Antibody side chains against a bacterial transcriptional regulator

The surface that this antibody Fv covers on its target, a bacterial transcriptional regulator, consists mostly of loops, along with a stretch of helix and a little strand. All structures and outcomes here are computed, so each change in binding is a prediction rather than a measurement.

Target sequence: MPEITRFYGIVIKMYFGDHLPPHFHAIYGEYVGMFNINTLEMIEGDLPKRAREMIIEWASKYQNELLDIWESQKFIRLPGLE

Starting antibody: VH: QVQLQESGPGLVKPSETLSLTCTVSGFSVSYYSWHWVRQAPGKGLEWLGVIDRKGKTVYNTPFTSRLTISVDTSKNQFSLKLSSVTAADTAVYYCARIGHGGFGHWGQGTLVTVSS VL: EIVLTQSPDFQSVTPKEKVTITCRASQSVGNGLHWYQQKPDQSPKLLIKHISTLLSGIPSRFSGSGSGTDFTLTINSLEAEDAATYYCQQTSSYTGTFGQGTKLEIK

Structure prediction before any mutation:
């Protein structure tokens, strides 16, 4: 399960060949959330509000790259949130 | 480079099971989600269902009791079975890869006619 | 369940004119909205992915726009070869549902 990036204790991962919609997982300590790349909404899971805000901020910057990774299935590392 | 080809009987009798196979070339069937879509004569595209790489299936609601999608990794194929067919199931059936490895990879389609 | 409603169902058009086709989603699909062209006796062909990204080899007279629930496919100067049926599709759920289609014919 490739790690795409990490920042502020948050780890972003994507799975090979997974089902629609395009999505990624965010792990923050014991919390886990699954995010829809097309809508940038959390589909499943639970995360503290501040973590969700940082994840959405990061994902909005890299939405096109996330879709490219999902579409190609070529998993590369992306920059974190600064 | 990915090619999909539908195969199966072109004529099926009412109440029997429609059975089609999609042969995948250029990629392993195990790495993607695979879809079936159909189009009745003169009508629009109707999404039927999907099987993901873990074998999970999701079917369009009207078909949940009649539709089975499965994968045969040894033959690099995935299949559709639609039970208890009627004339309303007469359509061109397409297999497709949607959302991965480029959008819009479709087979050429195969016409299945349901007739006595 | 996400329902896509296209408008119009049918349009007879004159070459060189601008054509617009709309697609309305029953709930937000973000940028998970795509456009297909289907000519008679052919499988559907993807024209535009993610609202506005043209696929390689697609003429620049095609464009897409919109956001959220309201989307538009535009053909800026219609050519005779553009006579076809056009479908929108969403991929923002487990399903890949389609609009009902818009048929364009040349006058």
């Amino acid at each position: 399960m490739p790690e795409i990036t990490r920042f502020y204790g948050i780890v972003i991962k994507m799975y090979f060949g997974d089902h629609l919609p395009p999505h990624f997982h965010a792990i923050y300590g014991e919390y886990v959330g699954m995010f829809n790349i097309n809508t940038l909404e959390m589909i499943e899971g639970d995360l503290p509000k501040r973590a969700r805000e940082m994840i959405i901020e990061w994902a909005s910057k890299y939405q096109n790259e996330l879709l490219d990774i999902w579409e190609s299935q070529k998993f590369i590392r992306l920059p974190g949130l600064e | 480079q990915v090619q999909l080809q539908e195969s199966g009987p072109g004529l099926v009798k009412p109440s029997e099971t429609l059975s089609l196979t999609c042969t995948v070339s250029g990629f392993s069937v195990s790495y993607y989600s695979w879809h079936w879509v159909r189009q009745a004569p003169g009508k629009g595209l109707e999404w039927l269902g999907v099987i993901d790489r873990k074998g999970k299936t999701v079917y369009n609601t009207p078909f949940t009791s009649r539709l089975t999608i499965s994968v045969d990794t040894s033959k690099n194929q995935f299949s559709l079975k639609l039970s208890s067919v009627t004339a309303a199931d007469t359509a061109v059936y397409y297999c497709a890869r949607i959302g991965h490895g480029g959008f819009g990879h479709w087979g050429q389609g195969t016409l299945v006619t349901v007739s006595s | 369940e996400i329902v896509l409603t296209q408008s119009p169902d049918f349009q007879s058009v004159t070459p060189k004119e601008k054509v617009t086709i709309t697609c309305r989603a029953s709930q937000s699909v973000g940028n998970g909205l795509h456009w297909y062209q289907q000519k008679p006796d052919q499988s559907p062909k993807l024209l535009i992915k993610h609202i506005s990204t043209l696929l390689s080899g697609i003429p620049s007279r095609f464009s897409g726009s919109g956001s959220g629930t309201d989307f538009t496919l535009t053909i800026n100067s219609l050519e005779a070869e553009d006579a076809a049926t056009y479908y929108c599709q969403q991929t923002s759920s487990y399903t890949g549902t389609f609009g009902q289609g818009t048929k364009l014919e040349i006058k």

The prefixes H: and L: mark the antibody's heavy and light chains, and unprefixed residues belong to the target. Numbering is sequential along each chain. Each step is compared with the running best, initially the starting antibody.

What follows from changing H:Asp52 to Tyr in CDR-H2? The swap is predicted to be severely damaging. The aspartate sits near the like charge of Asp18, so replacing it looks attractive, but the variant cannot be placed reliably on the target. There may be too little room for an aromatic ring.

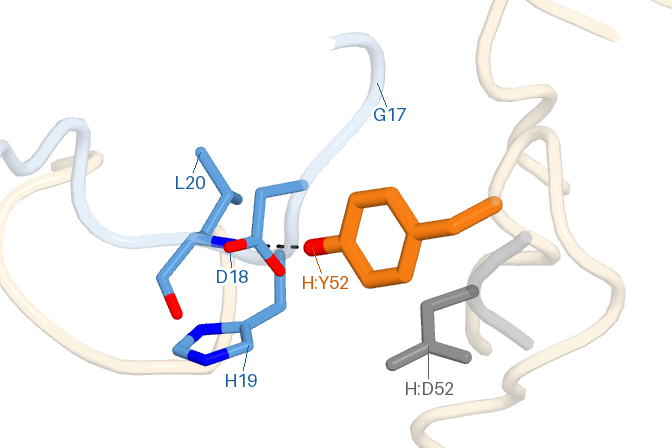
H:Asp52 to Tyr beside Gly17, Asp18, His19 and Leu20, with the old side chain gray, the new one orange and target residues blue. Dashes in these pictures mark polar contacts in a single prediction; a bond that most other predictions lack is treated as absent in the text.

How does H:Val58 to Tyr, also in CDR-H2, fare? It is predicted to be tolerated, without clear gain, and is not kept. Valine has no lasting target contact, whereas tyrosine reaches His19. Elsewhere H:Ile98 meets Leu20 and L:Tyr94 hydrogen-bonds to Glu44, so added contacts need not improve a design.

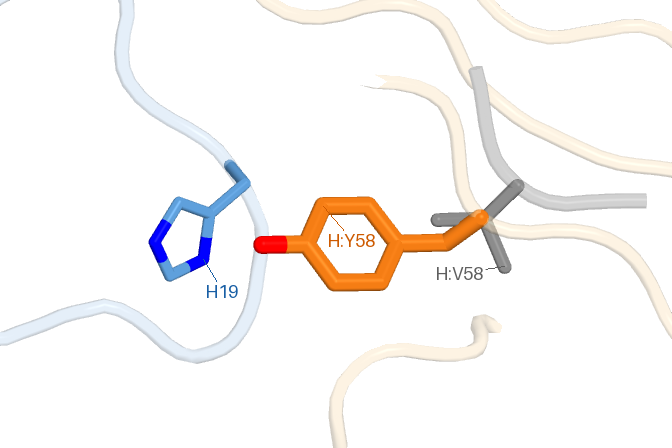
H:Val58 to Tyr, shown with His19.

What about H:Asp52 to Pro? The calculation is indifferent, and the running best stands. Proline removes the charge near Asp18 and rests against both Asp18 and His19. Set beside the tyrosine result, this suggests that size matters more here than charge.

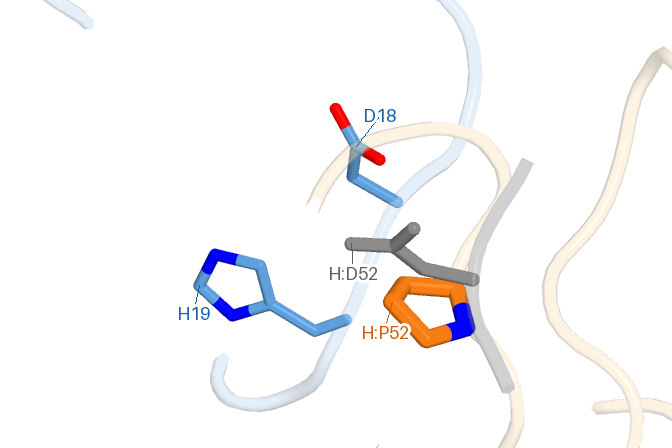
H:Asp52 to Pro next to Asp18 and His19.

What comes of pairing H:Arg53 to Leu in CDR-H2 with L:Asn31 to Thr in CDR-L1? The pair is predicted to be harmless but no better, and is dropped. Leucine still touches Gly17 but loses arginine's packing and hydrogen bond with Phe16. Threonine keeps the backbone link to Asn38 and adds hydrogen bonding there. Loss and gain may cancel.

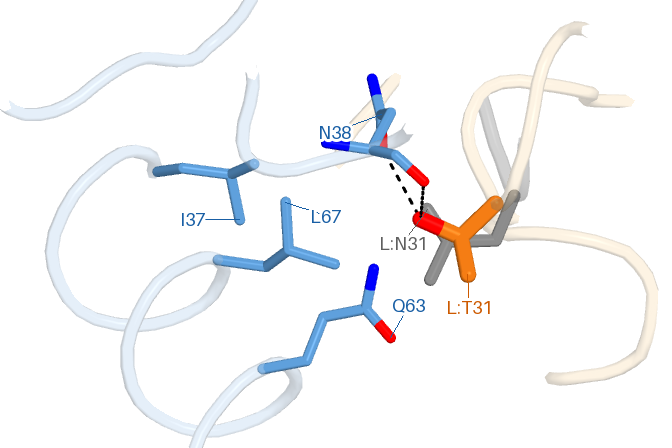
L:Asn31 to Thr among Ile37, Asn38, Gln63 and Leu67.

Does changing H:Tyr31 to Asn in CDR-H1 matter? It is predicted to be advantageous and gives a new running best. Tyrosine only grazes Gly17, while the asparagine's backbone hydrogen-bonds to Gln73. H:Asp52 also meets His19, and L:Tyr94 bonds to Glu44. Since the Gln73 bond uses the backbone, the smaller side chain may help by letting the loop settle.

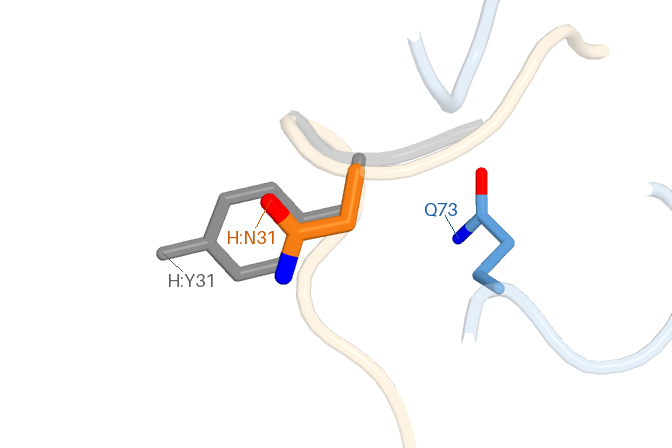
H:Tyr31 to Asn, shown with Gln73.

How does the calculation treat L:Asn31 to Arg? It strongly favors the swap, which is carried forward. The backbone bond to Asn38 remains, and arginine now lies against Asn38 and Leu67 and hydrogen-bonds to Asn64. Its long hydrocarbon stem and polar tip plausibly suit a helix offering both nonpolar and polar partners. H:Arg53 also gains a salt bridge with Asp18.

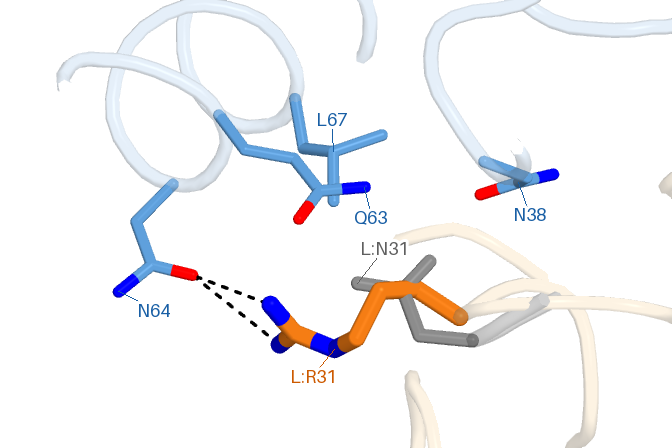
L:Asn31 to Arg with Asn38, Gln63, Asn64 and Leu67.

What if L:Arg31 to Ile accompanies its neighbor L:Gly32 to His? The combination is predicted to be very harmful. Arginine had reached the helix and glycine had just brushed Asn38, but the variant has no dependable bound arrangement. Lost reach or crowding by histidine could each be responsible.

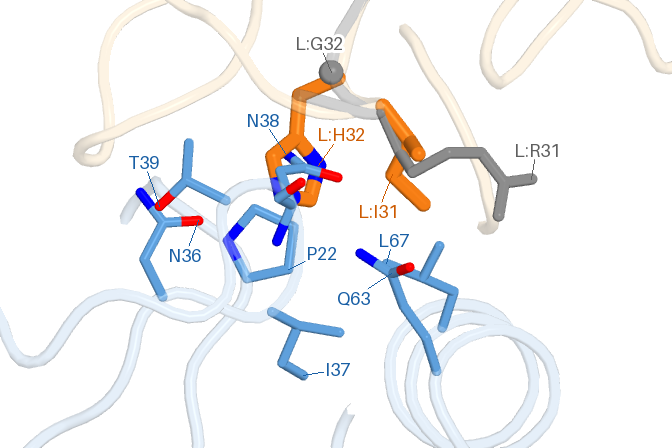
L:Arg31 to Ile and L:Gly32 to His, laid onto the earlier design's pose near Asn36, Asn38, Gln63 and Leu67.

What is the joint effect of H:Tyr32 to Asp, H:Val58 to Tyr and H:His100 to Lys, one in each heavy CDR? Together they are predicted to be helpful, and all enter the running best. Aspartate hydrogen-bonds to Gln73, whose amide tyrosine had only leaned on, and H:Tyr58 reaches His19. Lysine, like histidine just before it, only skims Glu71. H:Ser33 gains a bond to the Asp18 backbone, H:Arg53 loses its packing with Phe16, and L:Arg31 trades Leu67 for Gln63. H:Tyr58 was neutral alone earlier, and no single swap can take the credit.

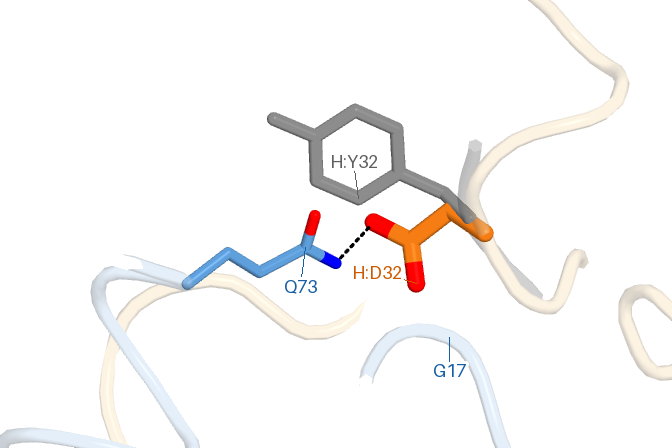
H:Tyr32 to Asp beside Gly17 and Gln73.

Where does L:Gly30 to Lys, in CDR-L1, lead? It is heavily disfavored by the calculation. Glycine lightly touches Asn38 and Thr39, while lysine presses on Thr39, and L:Ser92 loses its hydrogen bond to Asn38. New contacts from H:Tyr58 to His19 and L:Tyr94 to Pro21 do not compensate. The loop may need glycine's backbone freedom, though the contacts alone hardly explain so large a drop.

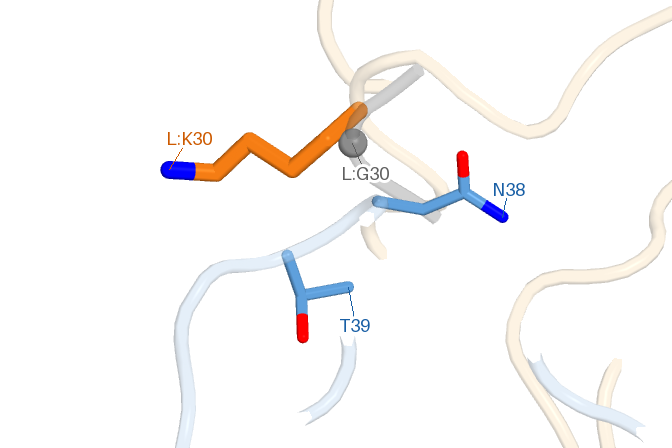
L:Gly30 to Lys next to Asn38 and Thr39.

Does adding a charge through H:Asn31 to Asp make a difference? The swap is predicted to be neutral, so asparagine stays. In this background both residues make only glancing contact with Gly17 and Gln73, which probably leaves the charge little to act on.

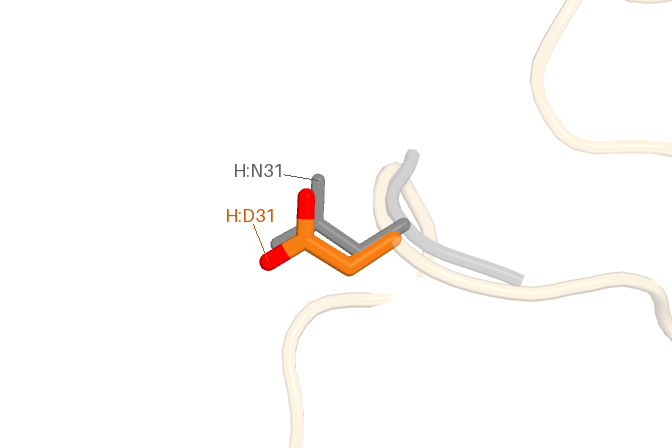
H:Asn31 to Asp, with no target residue close enough to draw.

And H:Ser33 to Asn, further along CDR-H1? This is predicted to be damaging, and serine is retained. Both residues hydrogen-bond to the backbone of Asp18, so the contacts leave the result unexplained. The larger amide may fit less comfortably.

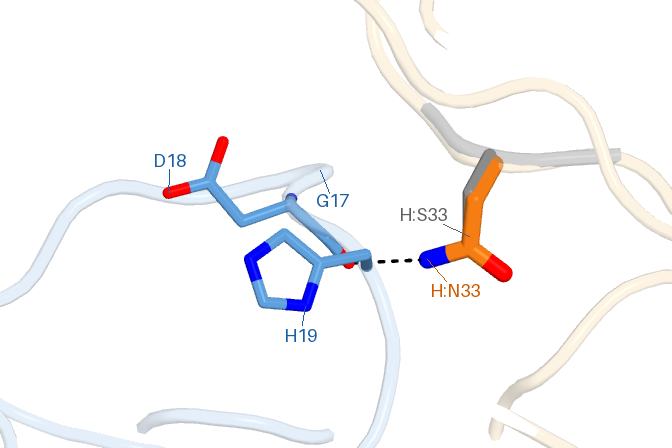
H:Ser33 to Asn with Gly17, Asp18 and His19.

How do H:Gly101 to Arg in CDR-H3 and L:Tyr94 to Val in CDR-L3 do together? The calculation disfavors them. Arginine retains backbone bonding to Glu71 and adds contacts with Ser72 and Gln73, while its loop gains bonds to Trp70 and Asp18. Valine still touches His19 but lacks the hydroxyl that bonds to Glu44. The H:Ser33 bond to Asp18 and the H:Ile98 contact with Leu20 also go. The losses appear to outweigh the gains, though either swap could be at fault.

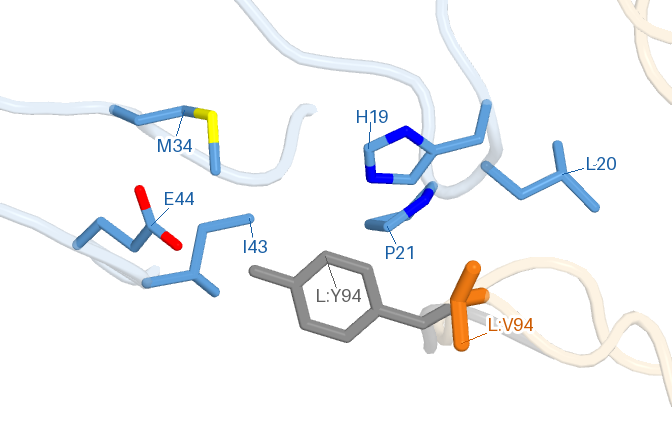
L:Tyr94 to Val amid His19, Pro21, Met34 and Glu44.

What results from combining H:Arg53 to Thr, H:Lys100 to Tyr and, in CDR-L3, L:Ser92 to Met? The set is predicted to be highly damaging. Beforehand, arginine bonds to the Phe16 and Gly17 backbone, lysine grazes Glu71, and serine bonds to Asn36 and Asn38. Afterward the complex is too uncertain to read, so the cause cannot be assigned.

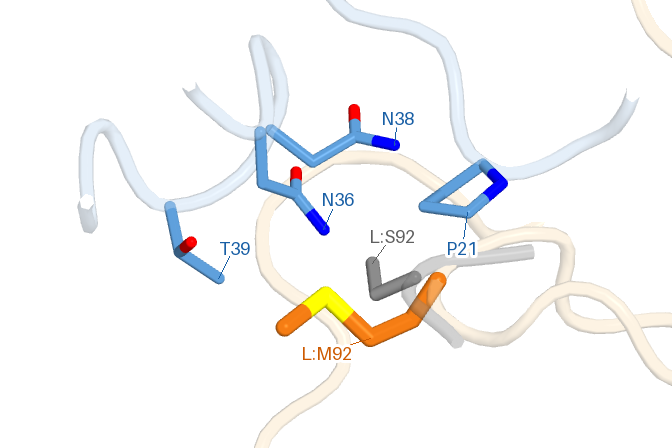
L:Ser92 to Met near Pro21, Asn36, Asn38 and Thr39.

What do L:Val29 to Leu in CDR-L1 and L:Gly96 to Val in CDR-L3 bring? They are favored by the calculation and both join the running best. Before and after, the first position hardly touches Asn38 and Thr39, and the second hardly touches Leu20. Elsewhere H:Asn31 regains its bond to Gln73 and L:Arg31 its packing with Asn38 and Leu67, while H:His35 leaves Leu20 and L:Ser92 loses its Asn38 bond. The added nonpolar bulk may act indirectly, by adjusting how the loops sit.

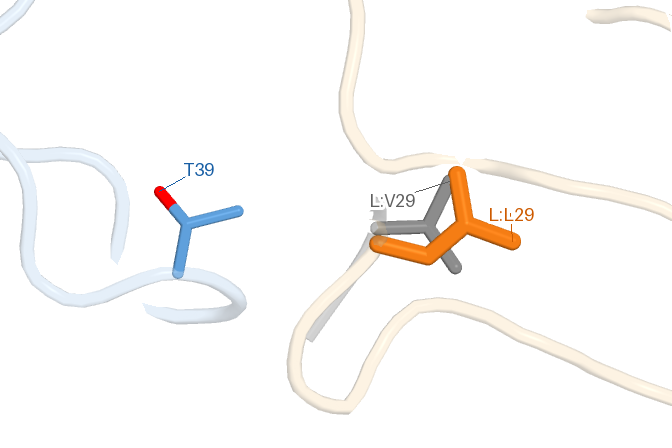
L:Val29 to Leu, shown with Thr39.

What happens with H:Asp52 to Ser plus L:Ser92 to Val? The pair is predicted to be harmful and is set aside. Serine removes the like charge but also the packing with Asp18, keeping only His19. Valine preserves the backbone bond to Asn36 and meets Thr39. Although L:Thr91 gains a bond to Asn38, H:Asn31 loses its bond to Gln73 and L:Arg31 its contact with Gln63. These losses may matter, but neither swap is tested alone.

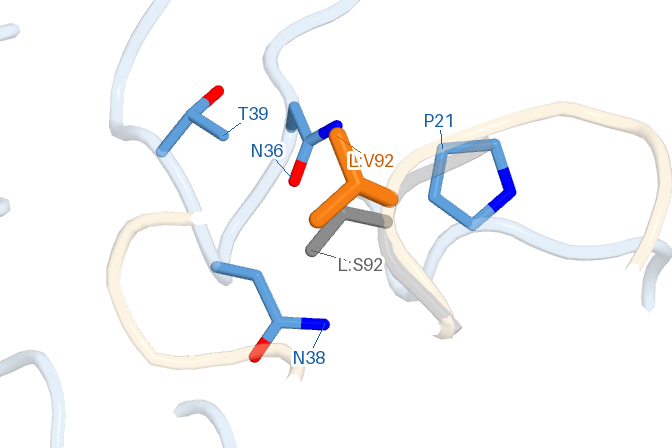
L:Ser92 to Val among Pro21, Asn36, Asn38 and Thr39.

The best design overall carries H:Tyr31 to Asn, H:Tyr32 to Asp, H:Val58 to Tyr, H:His100 to Lys, L:Val29 to Leu, L:Asn31 to Arg and L:Gly96 to Val. It is predicted to bind far better than the start, with a confidently modelled interface.

Its sequence: VH: QVQLQESGPGLVKPSETLSLTCTVSGFSVSNDSWHWVRQAPGKGLEWLGVIDRKGKTYYNTPFTSRLTISVDTSKNQFSLKLSSVTAADTAVYYCARIGKGGFGHWGQGTLVTVSS VL: EIVLTQSPDFQSVTPKEKVTITCRASQSLGRGLHWYQQKPDQSPKLLIKHISTLLSGIPSRFSGSGSGTDFTLTINSLEAEDAATYYCQQTSSYTVTFGQGTKLEIK

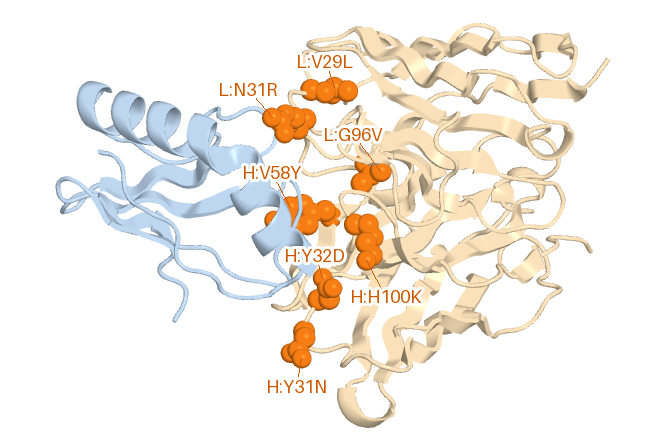
The whole final complex, with the target pale blue, the antibody pale orange and side chains that differ from the start as orange spheres.

Against this target, the predictions favor a long side chain with a polar tip, L:Arg31, spanning Asn38 and the helix at Gln63, Asn64 and Leu67. They also favor compact polar residues in CDR-H1, with H:Asn31 and H:Asp32 facing Gln73 and H:Ser33 facing the Gly17 and Asp18 backbone. The rings of H:Tyr58 and L:Tyr94 cover His19, H:Ile98 and L:Thr91 cover Leu20, and L:Lys49 and L:His50 give Glu71 polar partners. Among the retained swaps, only L:Arg31 and H:Asn31 show a predicted benefit on their own.

The predictions disfavor a bulky ring in place of H:Asp52, lysine in place of L:Gly30 and asparagine in place of H:Ser33. With less certainty, since those swaps come in groups, they also argue for keeping L:Gly32, L:Ser92 and H:Gly101 small and for preserving L:Tyr94.